Interviewer: What surface of the target does this binder cover?

Designer: The target is bacterial translation initiation factor IF-3. The binder, a helical miniprotein of 93 residues, lies across a patch of strands and the loops around them, with a target helix alongside. The structures are computed, so every effect on binding is a prediction and not a measurement.

Interviewer: The target sequence is: MGKYYRLNERIQAAKLLVIDASDGPLGELTKEEALAKAKMKGLDLVEIAPNANPPVAKILDFQKFKYDENKKEQAAKKHAKSVEVKELWLSPRIADHDLETRLKRAEEFLAEGNKILFRVKFRGREMAHQEFGYQLLDKVVASLKDKAAIEREPKMEGRSLTIILGKSKGGHSEKTEKIQA

The starting binder is: PTVEEYVDMTEEELREYLRENAGEFGMFASKEQAVEVLEDLLEAVLEKKSVAYFNALIDLFEEAMDYYKGDEEFVAELEQRQADAIRRFEAAQ

Predicted complex (target, then binder):
Amino acid sequence: MGKYYRLNERIQAAKLLVIDASDGPLGELTKEEALAKAKMKGLDLVEIAPNANPPVAKILDFQKFKYDENKKEQAAKKHAKSVEVKELWLSPRIADHDLETRLKRAEEFLAEGNKILFRVKFRGREMAHQEFGYQLLDKVVASLKDKAAIEREPKMEGRSLTIILGKSKGGHSEKTEKIQA
Amino acid sequence: PTVEEYVDMTEEELREYLRENAGEFGMFASKEQAVEVLEDLLEAVLEKKSVAYFNALIDLFEEAMDYYKGDEEFVAELEQRQADAIRRFEAAQ
């Protein structure tokens, strides 16, 4: 179940910063003006950021919004039960401690039967030193040698260098590795 | 992705990327990373001046607020940042 939202006449604020999916920001409107605009489109007015000043409200189809929110929640549950490619982000000059944290997380994903996409993001002048990214990925692969195998070799995609790793131990149990009691 | 990579995506590519990478192990791996992503996407939105991109950014703020909902102080920060992003996009129109 998703977050509770105040909608339409239940919104208490007199003024709102209003946005619309088609038109974008509509500026600050009174509650009455915002409701009129939502009604004209056959949509709902939903308060999405009640603690902003003024609160932020969005004109949308609330039934579709709730449906999409519930669908995302159900997909997340299915996601947790299937093999996926989990993405972990690195900078070319990531500190050793931060890298170790990422590697430990990668090991956990691999143990759960997932694949890992490591993404090295280059920013600004770092693009001139792409070798740092390749060296970093070599270090990653070496660190995970006993637990992972390269599924897709390093590839430069825009300003990111990516590699995909899968579990290296035989072909058994990655889909059925659940602990048996 | 960089700001430039975000700008080069179609709306469908952007939304698919955000959907697949939101959460504990991507964009929301830390509060600092979440803020960085939101700021980078905002810069791309301001450059592209696309309502579709703006809406994707607003949705991502909402997802971050839900993800971090137990941290009231950070959620309040995200709400303030979302409002600021709305005003900046409005001014850039």
């Amino acid at each position: 179940m998703g977050k509770y939202y105040r909608l339409n006449e239940r919104i208490q604020a007199a003024k709102l910063l209003v946005i619309d999916a088609s038109d974008g920001p509509l500026g600050e409107l009174t509650k009455e003006e915002a409701l009129a605009k939502a009604k004209m489109k056959g949509l709902d007015l939903v308060e999405i950021a009640p603690n902003a000043n003024p609160p932020v409200a969005k004109i949308l189809d609330f039934q579709k919004f709730k449906y999409d929110e519930n669908k995302k929640e159900q997909a997340a549950k299915k996601h947790a039960k299937s093999v996926e490619v989990k993405e972990l982000w690195l900078s070319p000059r990531i500190a050793d401690h931060d890298l170790e944290t990422r590697l430990k997380r990668a090991e956990e994903f691999l143990a759960e039967g997932n694949k890992i996409l490591f993404r090295v993001k280059f920013r600004g002048r770092e693009m001139a030193h792409q070798e740092f990214g390749y060296q970093l990925l070599d270090k990653v692969v070496a660190s995970l040698k006993d637990k992972a195998a390269i599924e897709r070799e390093p590839k430069m995609e825009g300003r990111s260098l990516t590699i995909i790793l899968g579990k290296s131990k035989g072909g058994h149990s990655e889909k059925t590795e659940k602990i048996q009691a | 992705p960089t700001v430039e990579e975000y700008v080069d995506m179609t709306e469908e590519e952007l939304r698919e990327y955000l959907r697949e990478n939101a959460g504990e192990f991507g964009m929301f791996a830390s509060k600092e990373q979440a803020v960085e992503v939101l700021e980078d996407l905002l810069e791309a939105v301001l450059e592209k001046k696309s309502v579709a991109y703006f809406n994707a950014l607003i949705d991502l703020f909402e997802e971050a607020m839900d993800y971090y909902k137990g941290d009231e102080e950070f959620v309040a920060e995200l709400e303030q940042r979302q409002a600021d992003a709305i005003r900046r996009f409005e001014a850039a129109q």

The first round pairs F54Y with I58V in the binder's fourth helix. Phe54 rests on the target's Ile19, Gly24 and Pro25, and Ile58 also meets Ile19. Do these substitutions weaken predicted binding?

Designer: Yes, they do, and the variant cannot be placed reliably on the target. Adding a hydroxyl and removing a methyl group may spoil a close nonpolar fit, though I can't separate the two effects. The starting design remains the running best.

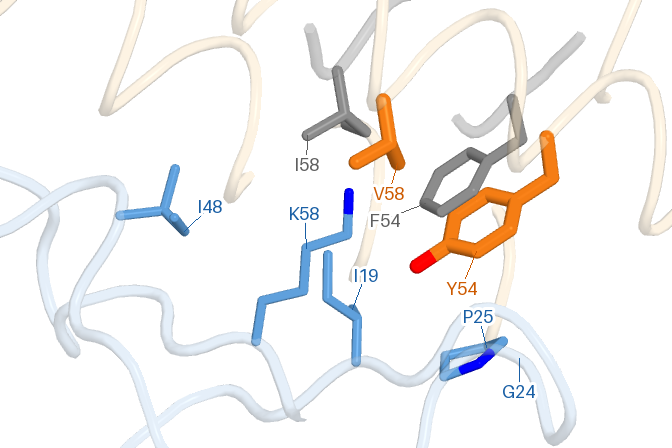
F54Y and I58V near target Ile19, Gly24 and Pro25, with old side chains in gray, new ones in orange and target residues in blue. Throughout, dashed lines are the polar contacts of just the one model drawn; the discussion ignores those that don't recur across predictions.

Interviewer: Binder Glu79, in the fifth helix, touches the target's Ala49 and Asn51, and hydrogen bonds to the Asn51 side chain and the backbone of Asn51 and Ala52. Is the binder expected to be worse after E79Y than the running best?

Designer: Yes, it is predicted to bind worse, and its position becomes uncertain. A bulky ring probably cannot reproduce the carboxylate's hydrogen bonds to that loop.

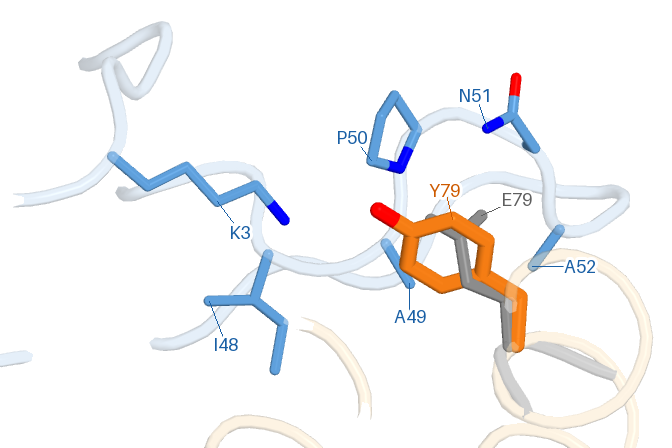
E79Y laid onto the earlier design's pose, near target Ala49, Asn51 and Ala52.

Interviewer: Pro1, at the binder's tip, only grazes target Trp89 and Lys121. Does P1Y weaken or strengthen the modelled grip?

Designer: Neither, the predicted grip is essentially unchanged. The tyrosine just brushes Lys121, while elsewhere binder Arg87 gains contact with target Leu17. The tip seems too peripheral to matter much, and proline stays.

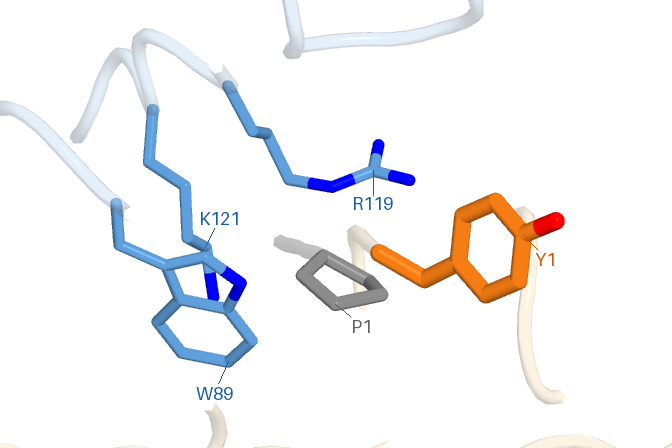
P1Y near target Trp89, Arg119 and Lys121.

Interviewer: Binder Glu62, in the fourth helix, lies against target Ile48 and forms a salt bridge with Lys58. Would E62H, together with E79K at the glutamate holding the target's Asn51 loop, leave predicted binding any different?

Designer: Yes, it comes out weaker, with no dependable bound arrangement. Both positions lose their negative charge, which plausibly costs the salt bridge and the loop hydrogen bonds, but either substitution could be responsible.

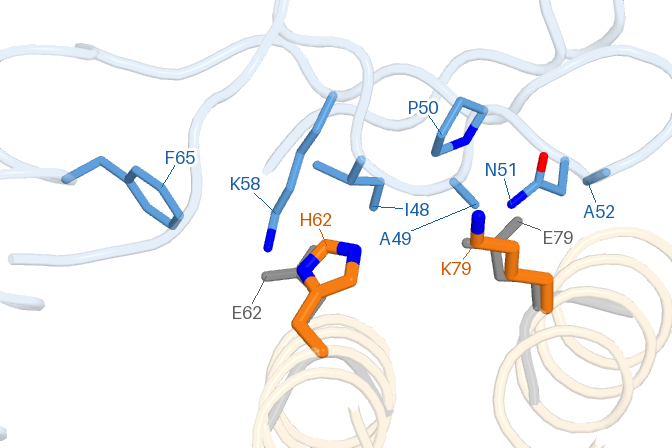
E62H and E79K laid onto the earlier design's pose, near target Ile48, Asn51, Lys58 and Phe65.

Interviewer: Next come F54Y and A83K. Binder Phe54 covers target Ile19, Gly24 and Pro25, while Ala83, in the fifth helix, skims target Leu17, Ala52 and Val56. Does the pair weaken binding in the models?

Designer: Yes, it does, and no trustworthy placement emerges. Both variants containing Tyr54 fare worse, which casts suspicion on it without isolating it. A long, charged lysine may also fit poorly beside those nonpolar residues.

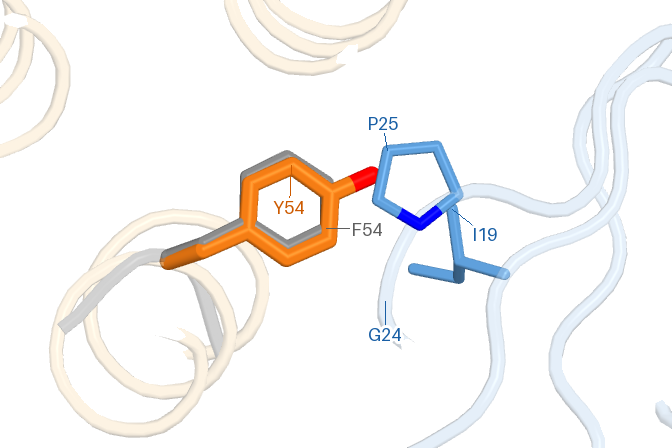
F54Y laid onto the earlier design's pose, near target Ile19, Gly24 and Pro25.

Interviewer: Glu63, on the binder's fourth helix, makes a salt bridge with target Lys72. Is the binder predicted to be worse after E63A?

Designer: No, it should bind about the same. Alanine makes no lasting contact, and the binder shifts. Its Ala29 meets target Phe109 and its Glu90 hydrogen bonds to the backbone of target Gly27, while its Met27 and Glu36 let go of target Trp89 and Arg123. The bridge may be dispensable, or the shift may compensate. The starting design is still the running best.

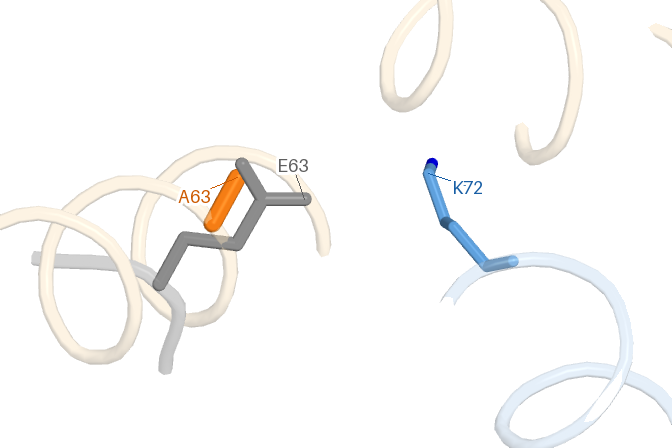
E63A near target Lys72.

Interviewer: Glu90, late in the binder's fifth helix, leans on target Pro25. Does E90M loosen or tighten the computed grip?

Designer: It tightens it. Met90 keeps Pro25 and also reaches target Gly27, and binder Arg87 gains a hydrogen bond to the backbone of target Asn53. A long, flexible nonpolar chain probably covers this stretch more fully. This variant becomes the running best.

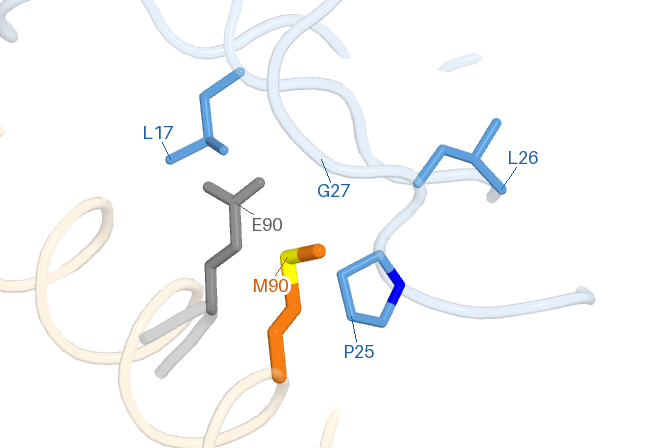
E90M near target Leu17, Pro25, Leu26 and Gly27.

Interviewer: Phe25, in a binder loop, sits against target Leu88, Arg105 and Phe109. Would F25N leave the binder binding any differently from the running best?

Designer: Yes, more strongly, by prediction. Yet Asn25 has no persistent contact with the target, so the contacts don't explain the gain. F25N is carried forward alongside E90M.

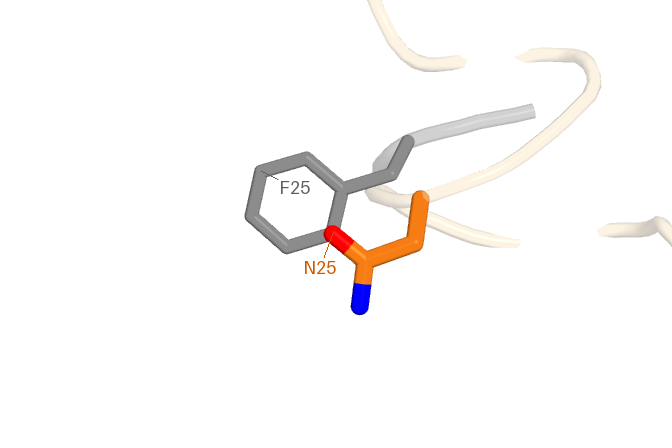
F25N with the old binder laid onto the new pose and no target residue near enough to draw.

Interviewer: Now take E79T with A83F. Binder Glu79 touches target Ala49 and hydrogen bonds to Asn51, while binder Ala83 hardly reaches target Leu17, Ala52 and Val56. Do they weaken predicted binding?

Designer: Yes, they do. Thr79 touches only target Ala52, and Phe83 presses on Leu17, Asn53 and Pro54. The binder shifts, and its Arg87 loses both Leu17 and Asn53. The new ring may displace that arginine, and threonine looks too short to replace glutamate's hydrogen bonds.

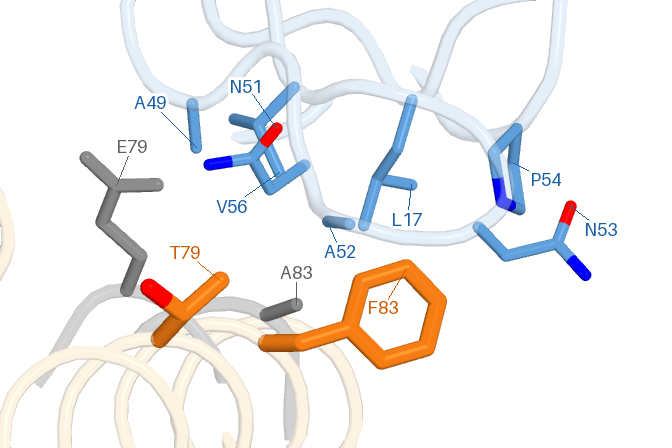
E79T and A83F near target Leu17, Asn51, Ala52, Asn53 and Pro54.

Interviewer: E62Y alone replaces the binder glutamate that meets target Ile48 and Lys58. Is the result expected to be a worse binder than the running best?

Designer: Yes, it is predicted to bind worse. Tyr62 hydrogen bonds to target Tyr5 and Glu69 and lies against Tyr5 and Phe65, but it gives up Ile48 and Lys58. Binder Phe54 also loses target Gly24. Apparently the new contacts don't repay those lost.

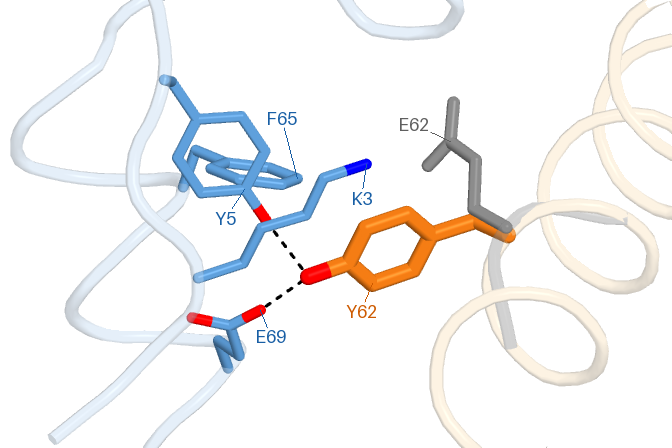
E62Y near target Tyr5, Phe65 and Glu69, with the old binder laid onto the new pose.

Interviewer: Val51, in the binder's fourth helix, brushes target Ser22, Asp23 and Gly24, and binder Met90 covers target Pro25 and Gly27. Do V51H and M90S together weaken or strengthen the modelled grip?

Designer: They weaken it. His51 still only brushes that loop, and Ser90 keeps Pro25 but not Gly27. The binder moves, its Phe54 and Arg87 losing target Gly24 and Leu17. Serine's short reach may contribute, though the histidine could too.

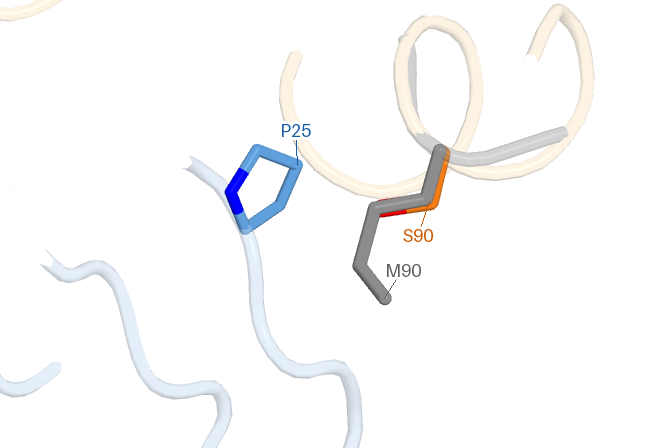
M90S near target Pro25, with the old binder laid onto the new pose.

Interviewer: E79T changes the binder's link to target Ala49 and Asn51, and Q82E changes a fifth-helix glutamine that grazes target Ile48, Ala49 and Val56. Would this pair alter predicted binding?

Designer: Yes, it comes out weaker. Thr79 again touches only target Ala52, and Glu82 stays as marginal as the glutamine. Binder Phe54 loses target Gly24, and binder Glu62 loses its bridge to Lys58. I suspect the missing loop hydrogen bonds, although a charge beside nonpolar residues may also cost something.

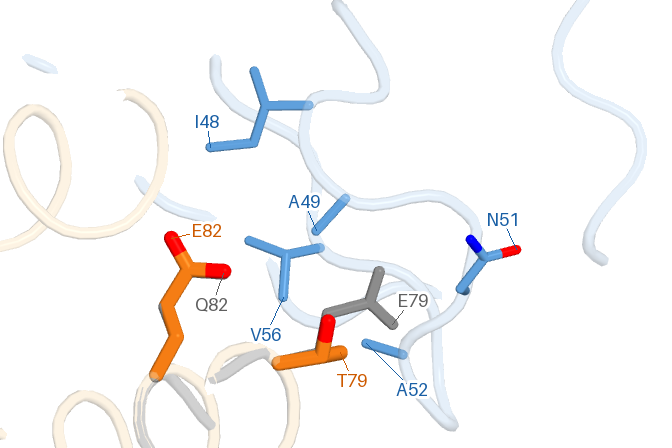
E79T and Q82E near target Ile48, Asn51, Ala52 and Val56, with the old binder laid onto the new pose.

Interviewer: E62M replaces the binder's partner for target Ile48 and Lys58, while M90E returns the residue over target Pro25 and Gly27 to glutamate. Is the binder predicted to be worse after both?

Designer: No, it is predicted to bind better. Met62 forgoes the salt bridge and nestles against target Ile48 and Phe65, while Glu90 keeps only Pro25. Binder Asn55 and Ile86 gain contact with target Ala21 and Pro25, and binder Arg87 loses its bond to Asn53. Since methionine outdoes glutamate at 90 in the earlier round, nonpolar contact at 62 is the likelier cause, though it isn't isolated. The running best now carries F25N and E62M.

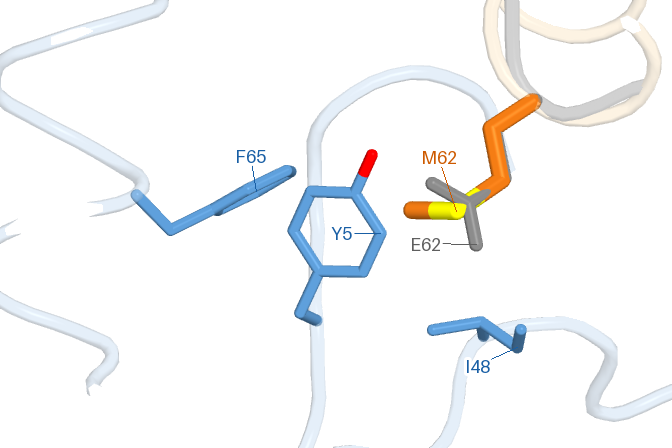
E62M near target Tyr5, Ile48 and Phe65, with the old binder laid onto the new pose.

Interviewer: Met27, in a binder loop, now has no stable target contact, and Met62 sits on target Ile48 and Phe65. Does M27I with M62E weaken computed binding?

Designer: Yes, by a large margin. Ile27 makes no stable contact either, and Glu62 keeps Ile48 but neither holds Phe65 nor recovers the salt bridge. That fits a preference for methionine at 62, though an indirect effect of Ile27 remains possible.

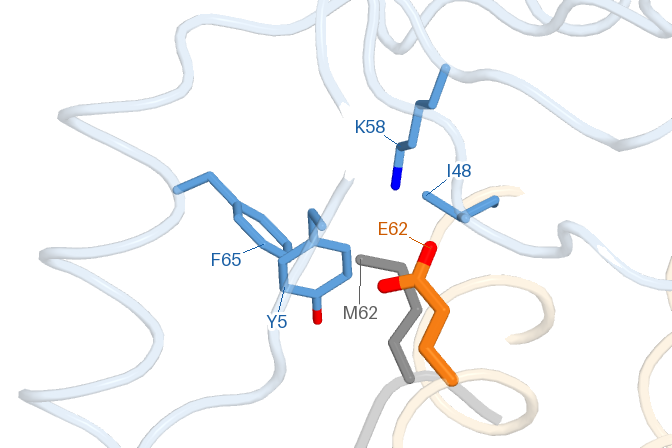
M62E near target Ile48, Lys58 and Phe65.

Interviewer: Glu5, in the binder's first helix, has no lasting target contact at this stage, and binder Gln82 only skims target Ile48, Ala49 and Val56. Do E5D and Q82M weaken or strengthen the predicted grip?

Designer: They strengthen it. Asp5 remains unengaged, while Met82 settles onto Ile48 and Val56. Better coverage of that nonpolar patch is a plausible reason, but neither substitution appears alone. Both join the running best.

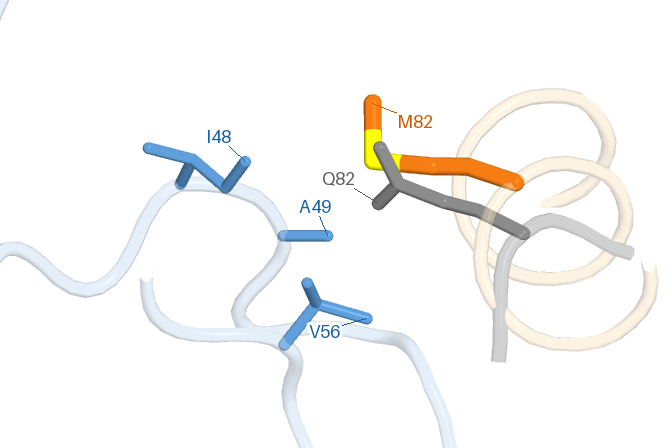
Q82M near target Ile48, Ala49 and Val56.

Interviewer: Binder Glu90 rests on target Pro25. Would E90A leave binding any different from the running best?

Designer: No, essentially no different in the prediction. Ala90 still touches Pro25, and binder Arg87 regains its hydrogen bond to the backbone of target Asn53. Glutamate's charge seems to add little here, but the substitution isn't kept.

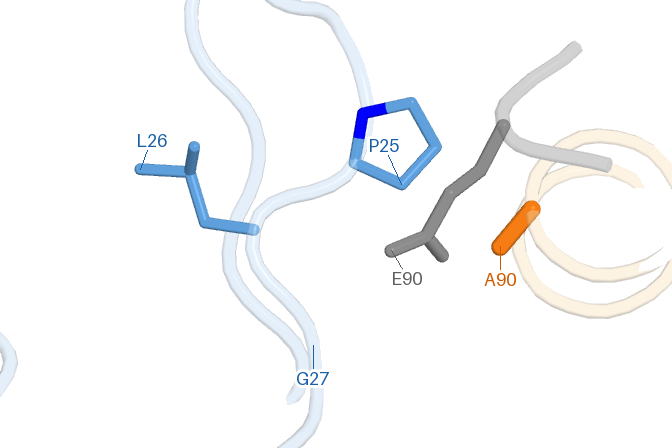
E90A near target Pro25, Leu26 and Gly27.

Interviewer: Which variant ranks highest overall?

Designer: The one carrying E5D, F25N, E62M and Q82M. It is predicted to bind far better than the start, with a confidently modelled interface. Its sequence is: PTVEDYVDMTEEELREYLRENAGENGMFASKEQAVEVLEDLLEAVLEKKSVAYFNALIDLFMEAMDYYKGDEEFVAELEQRMADAIRRFEAAQ

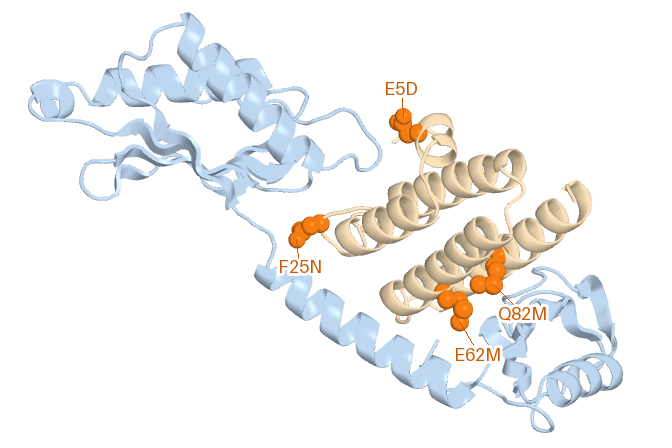
The whole final complex, with the target in pale blue, the binder in pale orange and side chains that differ from the start as orange spheres.

Interviewer: So what does this target want from a binder?

Designer: The predictions favor a nonpolar face on the binder's fourth and fifth helices. Binder Phe54, Ile58, Ile86 and Phe89 together cover target Leu17, Ile19, Pro25 and Val56. Flexible nonpolar chains at 62 and 82, here methionines, extend that face over target Ile48 and Phe65.

Around it, they favor polar partners, especially binder Glu79 hydrogen bonding to the target's Asn51 loop, since every variant replacing it ranks worse. Binder Asn55 and Gln80 bond to the target backbone at Ala21 and Asn53, and binder Asp59 and Arg87 pair with target Lys58 and Glu28, though those binder positions are never varied. Binder Glu63 appears replaceable, position 25 does better with asparagine than phenylalanine, and position 90 accepts glutamate or alanine, with methionine helping in an earlier background.

The predictions argue against tyrosine at 62 or 79. Less firmly, because these changes come in pairs, they also disfavor a hydroxyl on the ring at 54, a shorter chain at 58, a negative charge at 82 and a bulky residue at 83.